The target is the ABM domain-containing protein from Actinomycetes, and the binder is a minibinder of 89 residues.

Target sequence: MRATWLKVVPDQLSRSLEFYRSSVLPELEQLDGFCSASLMVDHPACRRAVACSTFDSMDAMARNRDRATELRSRRVRELGAEVIDVAEFELAIAHLRVPELV

Starting binder sequence: HGDDEELEAALRFIFAQIQNLFVMIQFAMARAAEEGDRELLEELRYYARELQDMWDELQENPDAAEEFRELFEEIIDLFRENGFIVIFA

Co-folded model of the target and the binder:
């Protein structure tokens, strides 16, 4: 899984959601090993979001990292968003129990 | 051969969705903690435990996949009831 925490511009919410559906998702679906994607936005504050993508393997995620980074940079430029953090991990849920995530 | 491969693909997809939900729960917990929303924090802890139990059960009993769909819908409803926008693909 690759997770990206974002600070978003609140008055761009509708544009950000449309851009995610029409541009970001289709490009994510072209990444090597793509499995699923999600976006969660803290509304009504609209200042924070988390975007996730999952892949078939850690190797596939490593192979697509450079392209995923380029896509992320384009999203930041297009929407004026700020990347707070990016994390890549393989979920072994026994190692990511809720107490460890909190 | 087709049935086994389809089951494995479905399970991998479910495990991927559980990963997404854990990150979403953590994200929602951060907002709830900042706002002092103890009721939401308690609901999020409950569902995090339910997800962990589901993950453990699916390791041994793939037939539990139908229970996951119900759990998934409950968690998404909780997010939307609490003002989060959620998109899946």
């Amino acid at each position: 899984m690759r997770a990206t925490w974002l600070k978003v511009v609140p008055d761009q919410l509708s544009r950000s959601l449309e851009f995610y559906r029409s541009s970001v998702l289709p490009e994510l679906e072209q990444l090597d090993g793509f499995c699923s994607a999600s976006l969660m936005v803290d509304h009504p504050a609209c200042r924070r979001a988390v975007a996730c993508s999952t892949f078939d393997s850690m190797d596939a995620m490593a192979r697509n990292r450079d392209r995923a980074t380029e896509l992320r940079s384009r999203r930041v430029r297009e929407l004026g968003a700020e990347v707070i953090d990016v994390a890549e991990f393989e979920l072994a849920i026994a190692h990511l129990r809720v107490p460890e995530l909190v | 051969h087709g049935d086994d491969e389809e089951l494995e693909a479905a399970l991998r997809f479910i495990f991927a969705q559980i990963q997404n939900l854990f990150v979403m729960i953590q994200f929602a917990m951060a907002r709830a903690a900042e706002e002092g929303d103890r009721e939401l924090l308690e609901e999020l802890r409950y569902y995090a435990r339910e997800l962990q139990d589901m993950w453990d059960e699916l390791q041994e009993n793939p037939d539990a996949a139908e229970e996951f769909r119900e759990l998934f819908e409950e968690i998404i409803d909780l997010f939307r009831e609490n003002g989060f926008i959620v998109i899946f693909a």

Every structure and every binding outcome described here was computed from predicted interfaces; none has been measured in a laboratory.

### V23F/F27W

With V23F/F27W made to the starting binder, binding to the target was predicted to be better. Both positions lie on the binder's first helix. Val23 had touched target Met1 and Cys52; Phe23 reached those two and also Ala3, Trp5, Val50 and Phe89. Trp27 kept the contacts of Phe27, with target Met40, Asp42, Arg48, Ala49 and Val50. The likely reason is the larger aromatic side chain at 23, which covered more of a greasy patch, though the two substitutions were not separated. Binder Arg31 lost its salt bridge with target Asp42 but stayed packed against it. Both substitutions were carried forward.

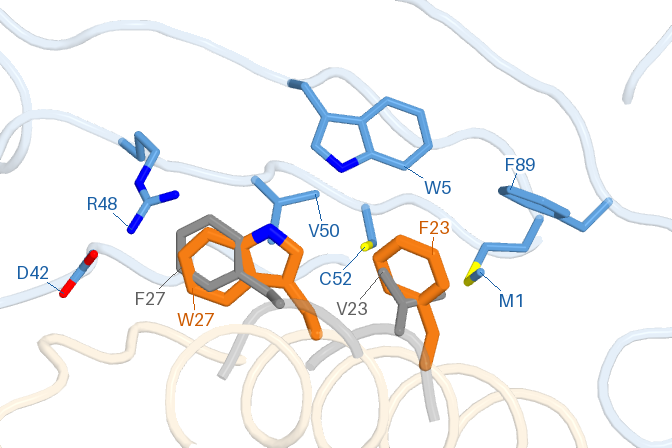
V23F and F27W near target residues Met1, Trp5, Asp42, Arg48, Val50, Cys52 and Phe89, with the old side chains gray, the new ones orange and the target's residues blue. Here and below, any dashes link polar atoms that lie close in one sampled model; some don't hold up in repeat predictions, and the text doesn't count them.

### I85W/F88Y

Predicted binding of this binder to the target, given I85W/F88Y, dropped sharply. Both residues belong to the binder's C-terminal strand. Ile85 had packed on target Leu13, Leu17 and Val41 and shared a backbone hydrogen bond with Val41, while Phe88 lay against target Ser36 and Ser38. The model no longer settled on a placement for the variant, so no new contacts can be read. Tryptophan is much bulkier than isoleucine and may not have fitted, but the pair leaves the blame undivided. The current lead was kept.

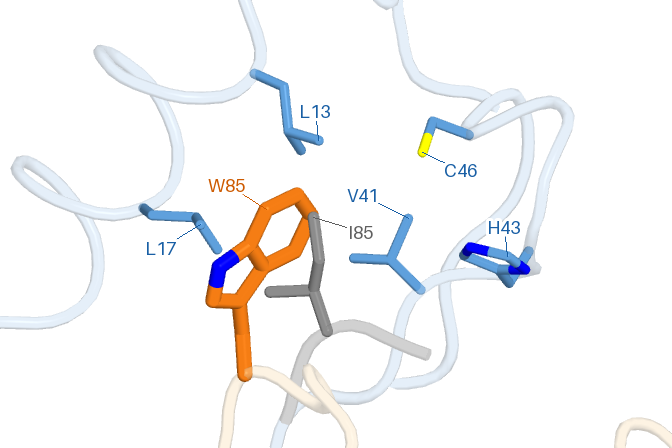
I85W near target residues Leu13, Leu17, Val41, His43 and Cys46.

### F15L/A16D

Benchmarked against the current lead, the F15L/A16D variant was ranked far lower for predicted binding. On the first helix, binder Phe15 had no steady contact with the target, whereas Ala16 packed on target Cys35. The prediction gave no dependable docked arrangement for the variant. A plausible reason is that aspartate put a charge where a small, uncharged side chain had met the target. The current lead stayed as it was.

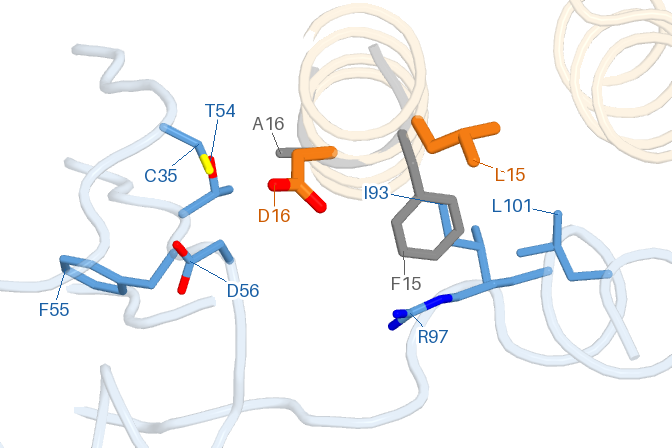
F15L and A16D, with the variant laid onto the earlier design's pose, near target residues Cys35, Thr54, Phe55, Asp56, Ile93, Arg97 and Leu101.

### Q19K/M24L

Checked in silico, Q19K/M24L looked like a binder upgrade. Both positions are on the first helix. Gln19 had packed on target Ile93; Lys19 made only glancing contact with target Met1, Leu91 and Ile93. Leu24 kept the packing of Met24 on target Met40 but let go of Ser38. Elsewhere, binder Met29 gained target Val98 and Pro99, and Arg38 gained Leu101, while Trp55 lost Leu96 and Ile87 lost its side-chain packing on Leu39. The contacts at the two changed positions do not explain the gain. Both substitutions were carried forward.

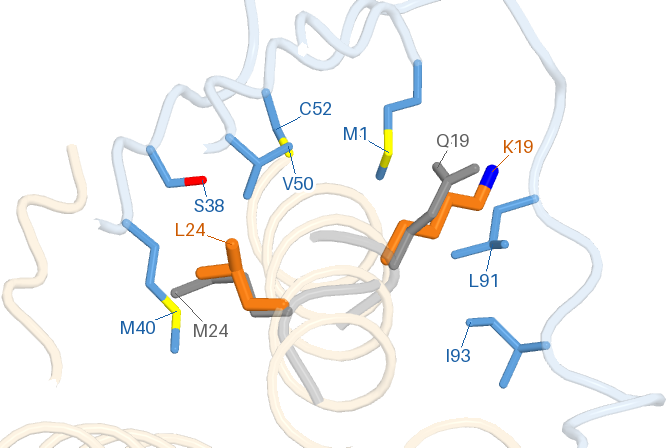
Q19K and M24L near target residues Met1, Ser38, Met40, Val50, Cys52, Leu91 and Ile93.

### A48L/A89V

Given A48L/A89V, the variant was expected to fall far short of the current lead in binding the target. Binder Ala48, on the second helix, had only grazed target Leu96, and Leu48 found no steady contact. At the end of the strand, Val89 kept Ala89's packing on target Leu25 and its backbone hydrogen bond with Ala37, and added packing on Ala37. On the first helix, though, Phe13 lost target Cys35, Asn20 lost Thr54 and Trp27 lost Val41. These modest shifts do not account for so large a predicted fall. The current lead was retained.

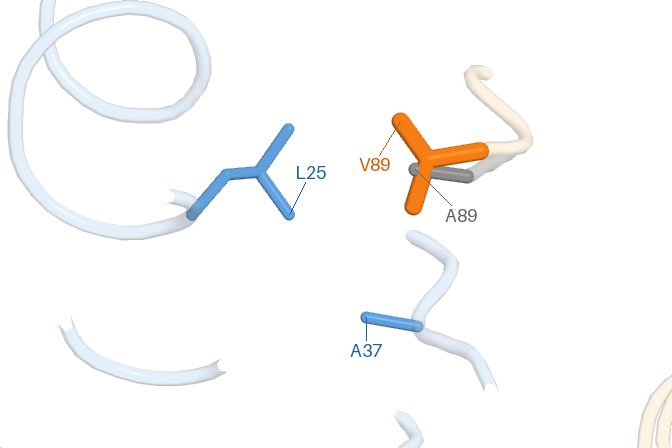
A89V near target residues Leu25 and Ala37.

### R38M/F84Y

Predicted binding affinity following R38M/F84Y turned out about unchanged. Met38, on the binder's second helix, packed on target Leu101 just as Arg38 had. Tyr84, in the loop before the strand, held the same target Met40 and Asp42 as Phe84. Binder Arg45 gained packing on target Leu101, and the side chain of Gln52 gained a hydrogen bond to the backbone of Leu96. The level result fits side chains that kept their old partners: tyrosine is still aromatic, and methionine is still long. Neither substitution was carried forward.

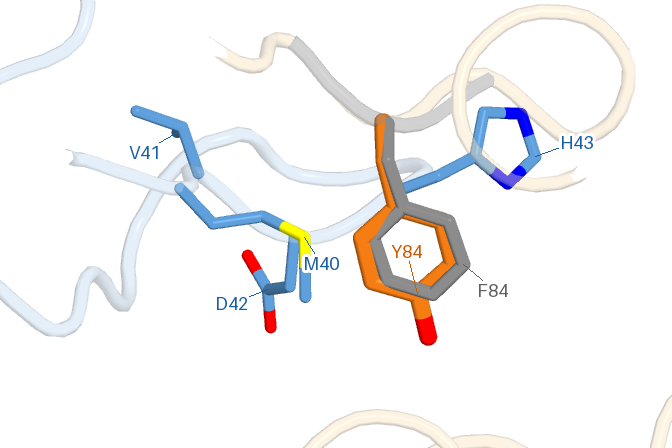
F84Y near target residues Met40, Val41, Asp42 and His43.

### F22I/I87V

With F22I/I87V made, binding to the target was predicted to be much poorer. Phe22, on the first helix, had packed on target Leu91, Ile93 and Leu96. Ile87, on the strand, had packed on target Leu17, Tyr20 and Arg21 while sharing a backbone hydrogen bond with Leu39. The variant's position on the target could not be predicted with any assurance. Both new side chains are smaller, so lost hydrophobic contact is a reasonable suspicion, though not one that can be assigned to either position. The current lead stood.

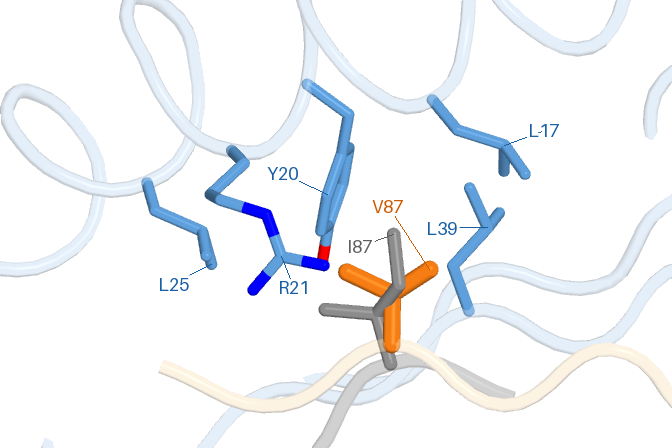
I87V near target residues Leu17, Tyr20, Arg21, Leu25 and Leu39.

### F22H/F84Y

Predicted binding of this binder to the target, given F22H/F84Y, stayed about level. His22 kept target Ile93 and Leu96 but gave up Leu91. Tyr84 again matched Phe84 against target Met40 and Asp42. The side chain of binder Lys19 gained a hydrogen bond to the backbone of Leu91. Histidine, also a flat aromatic ring, probably preserved enough of phenylalanine's packing. The current lead was left unchanged.

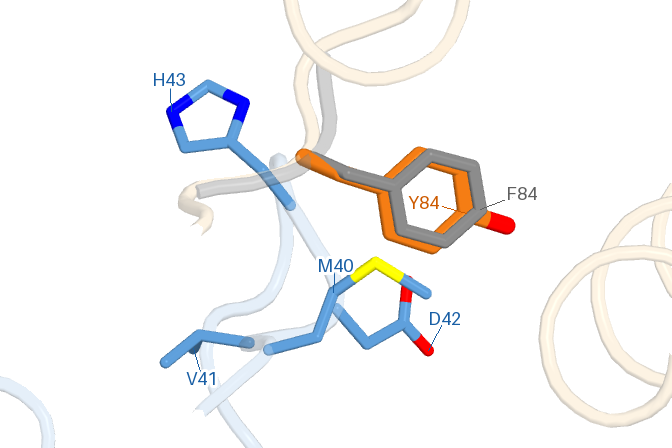
F84Y near target residues Met40, Val41, Asp42 and His43.

### K19E/R31K

Benchmarked against the current lead, the K19E/R31K variant was ranked far lower for predicted binding. Glu19 packed on target Met1 but no longer neared Leu91 or Ile93, as Lys19 had. Lys31 held target Asp42 and formed a salt bridge with it, while leaving Arg48, a residue of like charge. That looks favorable on paper. Against it, binder Glu34 lost its salt bridge with target Arg48, Met29 lost Val98, and Arg45 lost a hydrogen bond to the backbone of Pro99. The missing Glu34 charge pair may have contributed, but the contacts do not settle the size of the drop. The current lead was kept.

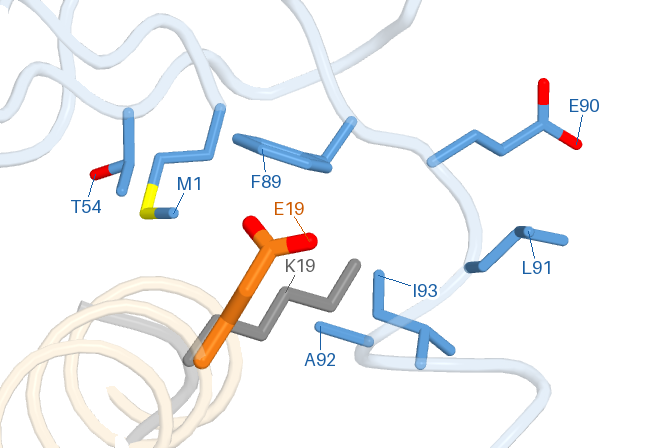
K19E near target residues Met1, Thr54, Phe89, Glu90, Leu91, Ala92 and Ile93.

### L41M/F84E

Checked in silico, L41M/F84E looked like a severe binder downgrade. Leu41, on the second helix, had packed on target Leu101, and Phe84 on target Met40 and Asp42. With the substitutions in place, no trustworthy binding arrangement emerged. A likely contributor is charge: glutamate at 84 would sit by target Asp42, also negative, and would replace an aromatic ring beside Met40. Neither substitution was carried forward.

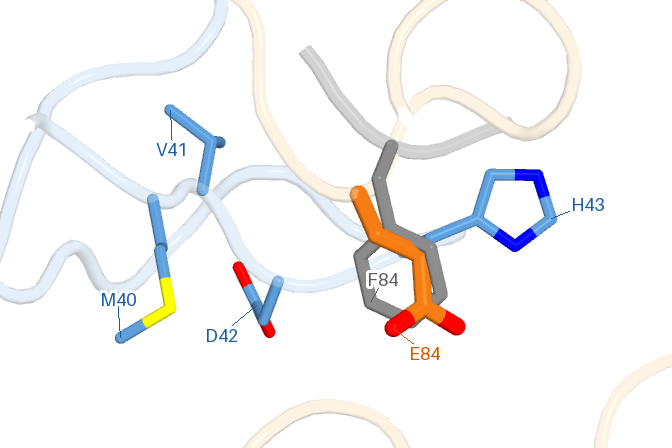
F84E near target residues Met40, Val41, Asp42 and His43.

### F23S/R31K

Given F23S/R31K, the variant was expected to fall far short of the current lead in binding the target. Phe23 had packed on target Met1, Ala3, Trp5, Val50, Cys52 and Phe89, and Arg31 on target Asp42 and Arg48. The predicted complex lost its definition. Serine is small and polar, so it could not have filled the space that phenylalanine took among those mostly hydrophobic residues; this is the probable cause, although R31K came with it. The current lead remained.

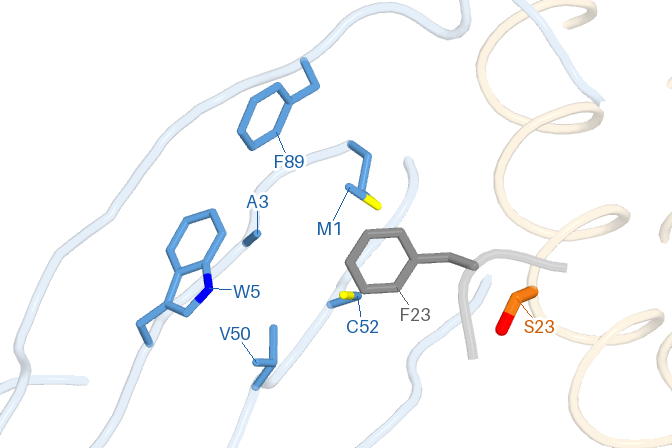
F23S near target residues Met1, Ala3, Trp5, Val50, Cys52 and Phe89.

### I85T/I87S

Predicted binding affinity following I85T/I87S turned out far lower. On the binder's strand, Ile85 had packed on target Leu17 and Ile87 on target Leu17, Tyr20 and Arg21, with backbone hydrogen bonds to Val41 and Leu39 respectively. No reliable docking was predicted for the variant. Both substitutions traded a greasy side chain for a smaller or more polar one, which probably weakened the strand's hydrophobic face. The current lead was unchanged.

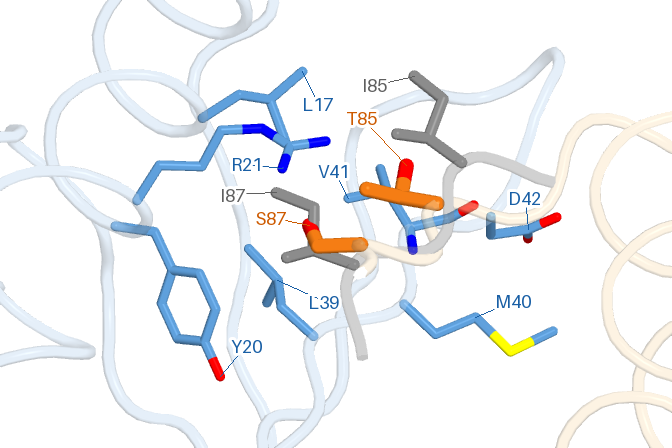
I85T and I87S, with the variant laid onto the earlier design's pose, near target residues Leu17, Tyr20, Arg21, Leu39, Met40, Val41 and Asp42.

### E34S/F84Y

With E34S/F84Y made, binding to the target was predicted to be much poorer. Glu34, near the end of the first helix, had formed a salt bridge with target Arg48; Phe84 had packed on target Met40 and Asp42. The variant found no well-defined seat on the target. F84Y had been neutral in two other pairings, so suspicion falls on E34S, whose uncharged serine cannot form that salt bridge. The current lead was retained.

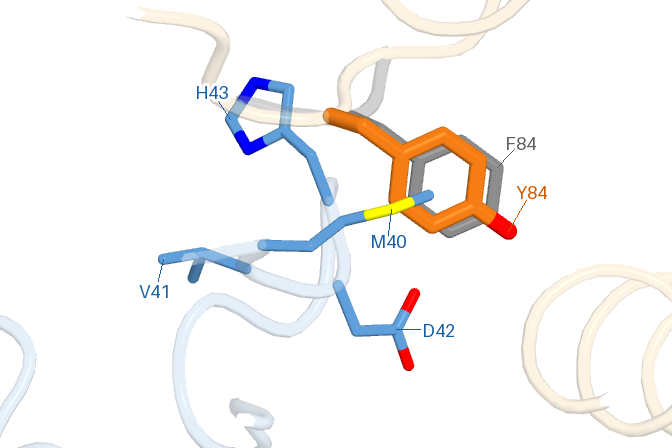
F84Y, with the variant laid onto the earlier design's pose, near target residues Met40, Val41, Asp42 and His43.

### L24A/E34R

Predicted binding of this binder to the target, given L24A/E34R, dropped steeply. Leu24 had packed on target Met40, and Glu34 had paired with target Arg48. The prediction did not converge on a believable interface. Arginine at 34 would bring positive charge toward positive charge, and alanine at 24 would offer less surface to Met40; either could have contributed. Both were set aside.

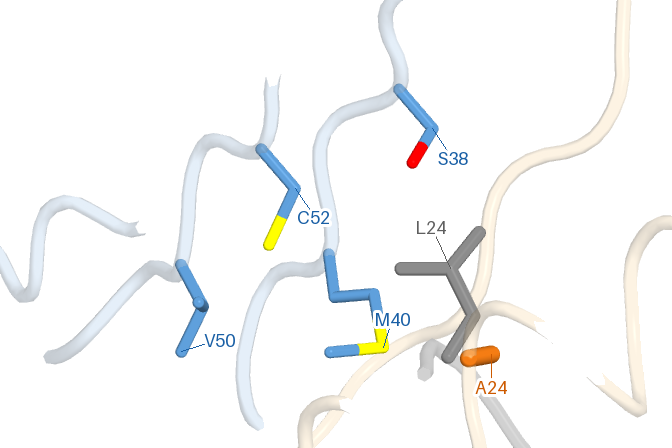
L24A near target residues Ser38, Met40, Val50 and Cys52.

### A16G/Q52E

Benchmarked against the current lead, the A16G/Q52E variant was ranked higher for predicted binding. Ala16 had packed on target Cys35; in its place, the backbone of Gly16 formed hydrogen bonds to target Ser36 and Thr54. On the second helix, Glu52 kept Gln52's packing on target Ile93 and added Ala94. Binder Arg12 gained packing on target Asp56, while Asn20 lost Thr54, and Arg38 and Leu41 both lost Leu101. Glycine, having no side chain, may have allowed the closer backbone approach, but the pair was not split. Both substitutions were carried forward.

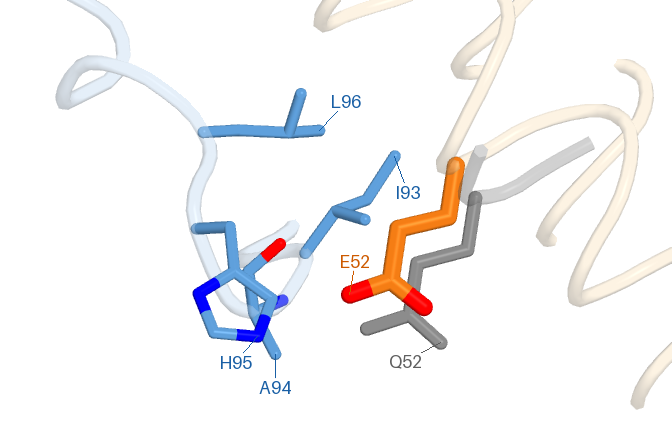
Q52E near target residues Ile93, Ala94, His95 and Leu96.

### F23V/I87F

Checked in silico, F23V/I87F looked like a severe binder downgrade. Val23 kept target Met1, Cys52 and Phe89 but lost Ala3, Trp5 and Val50. Phe87 kept target Leu17, Tyr20 and the backbone hydrogen bond with Leu39, but lost Arg21. The backbone hydrogen bonds of binder Gly16 to target Ser36 and Thr54 also vanished. Valine's smaller size likely explains the thinner contact at 23, but the share owed to each substitution is unknown. The current lead stayed in place.

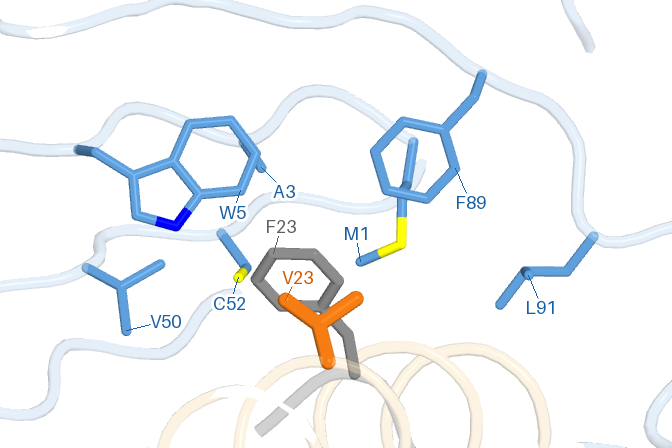
F23V near target residues Met1, Ala3, Trp5, Val50, Cys52, Phe89 and Leu91.

### L24N/W27F

Given L24N/W27F, the variant was expected to fall short of the current lead in binding the target, by a plain margin. Asn24 still packed on target Met40 and gained a hydrogen bond to Ser38. Phe27 kept target Met40, Asp42, Arg48, Ala49 and Val50 but lost Val41. Binder Arg31 regained a salt bridge with target Asp42, yet Asn20 lost its hydrogen bond to Ser36. The smaller ring at 27 and the polar group beside Met40 are both possible causes. Neither substitution was carried forward.

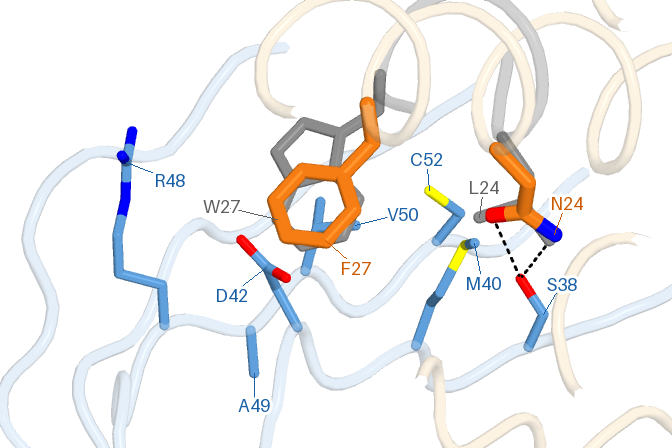
L24N and W27F near target residues Ser38, Met40, Asp42, Arg48, Ala49, Val50 and Cys52.

### L24Y/F84V

Predicted binding affinity following L24Y/F84V turned out far lower. Leu24 and Phe84 had both packed on target Met40, with Phe84 also touching Asp42. The variant's interface could not be placed with confidence. Tyrosine is larger than leucine and valine smaller than phenylalanine, so the fit around Met40 was probably disturbed from one side or both. The current lead was kept.

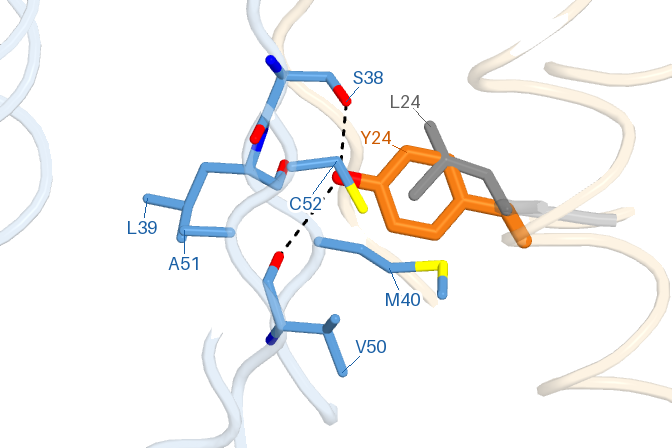
L24Y near target residues Ser38, Leu39, Met40, Val50, Ala51 and Cys52.

### A28K/V86T

With A28K/V86T made, binding to the target was predicted to be much poorer. Ala28, on the first helix, had only brushed target Met40, while Val86, on the strand, had packed on it. The model offered no firm placement of the variant. Lysine's charge and threonine's polarity both suit a methionine neighbor less well, a tentative reason that cannot be divided between them. The current lead stood.

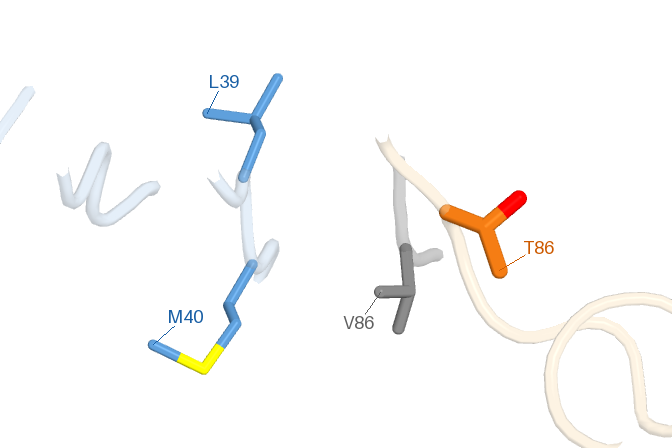
V86T near target residues Leu39 and Met40.

### The final design

The best design overall was the A16G/Q52E variant, which also carried V23F, F27W, Q19K and M24L. Its binding was predicted to be far better than that of the starting binder.

Final binder sequence: HGDDEELEAALRFIFGQIKNLFFLIQWAMARAAEEGDRELLEELRYYARELEDMWDELQENPDAAEEFRELFEEIIDLFRENGFIVIFA

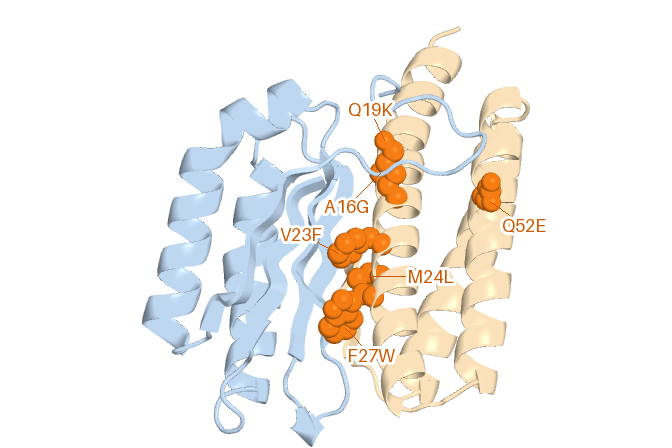
The whole final complex, with the target pale blue, the binder pale orange, and the side chains that differ from the start shown as orange spheres.

### What this target wants from a binder

The predictions favor a first helix with a broad hydrophobic face. Position 23 calls for a large aromatic: phenylalanine came in with a gain, and valine and serine each appeared in a much poorer variant. Position 27 favors tryptophan over phenylalanine, and position 24 favors leucine, since alanine, asparagine and tyrosine all came with losses. Every one of these substitutions had a partner, so the lessons are strong hints, not isolated effects. At 22, an aromatic ring seems useful; histidine was tolerated, while isoleucine appeared in a failed pair.

Charge matters at the helix's end. Glutamate at 34 pairs with target Arg48, and both replacements, serine and arginine, accompanied large predicted losses. At 16, a very small residue suits the close approach to the target, and aspartate is best avoided. Lysine at 19 and glutamate at 52 came with gains, but the contacts do not show how much either contributed.

On the C-terminal strand, isoleucine at 85 and 87 combines hydrophobic packing with backbone pairing to target Val41 and Leu39. Every replacement tried there, whether larger, smaller or more polar, sat in a much poorer variant. Position 84, facing target Met40 and Asp42, accepts phenylalanine or tyrosine; glutamate and valine look unwise. In short, the predictions favor keeping the greasy surfaces well filled, matching Arg48 with a negative charge, and leaving the strand's isoleucines alone.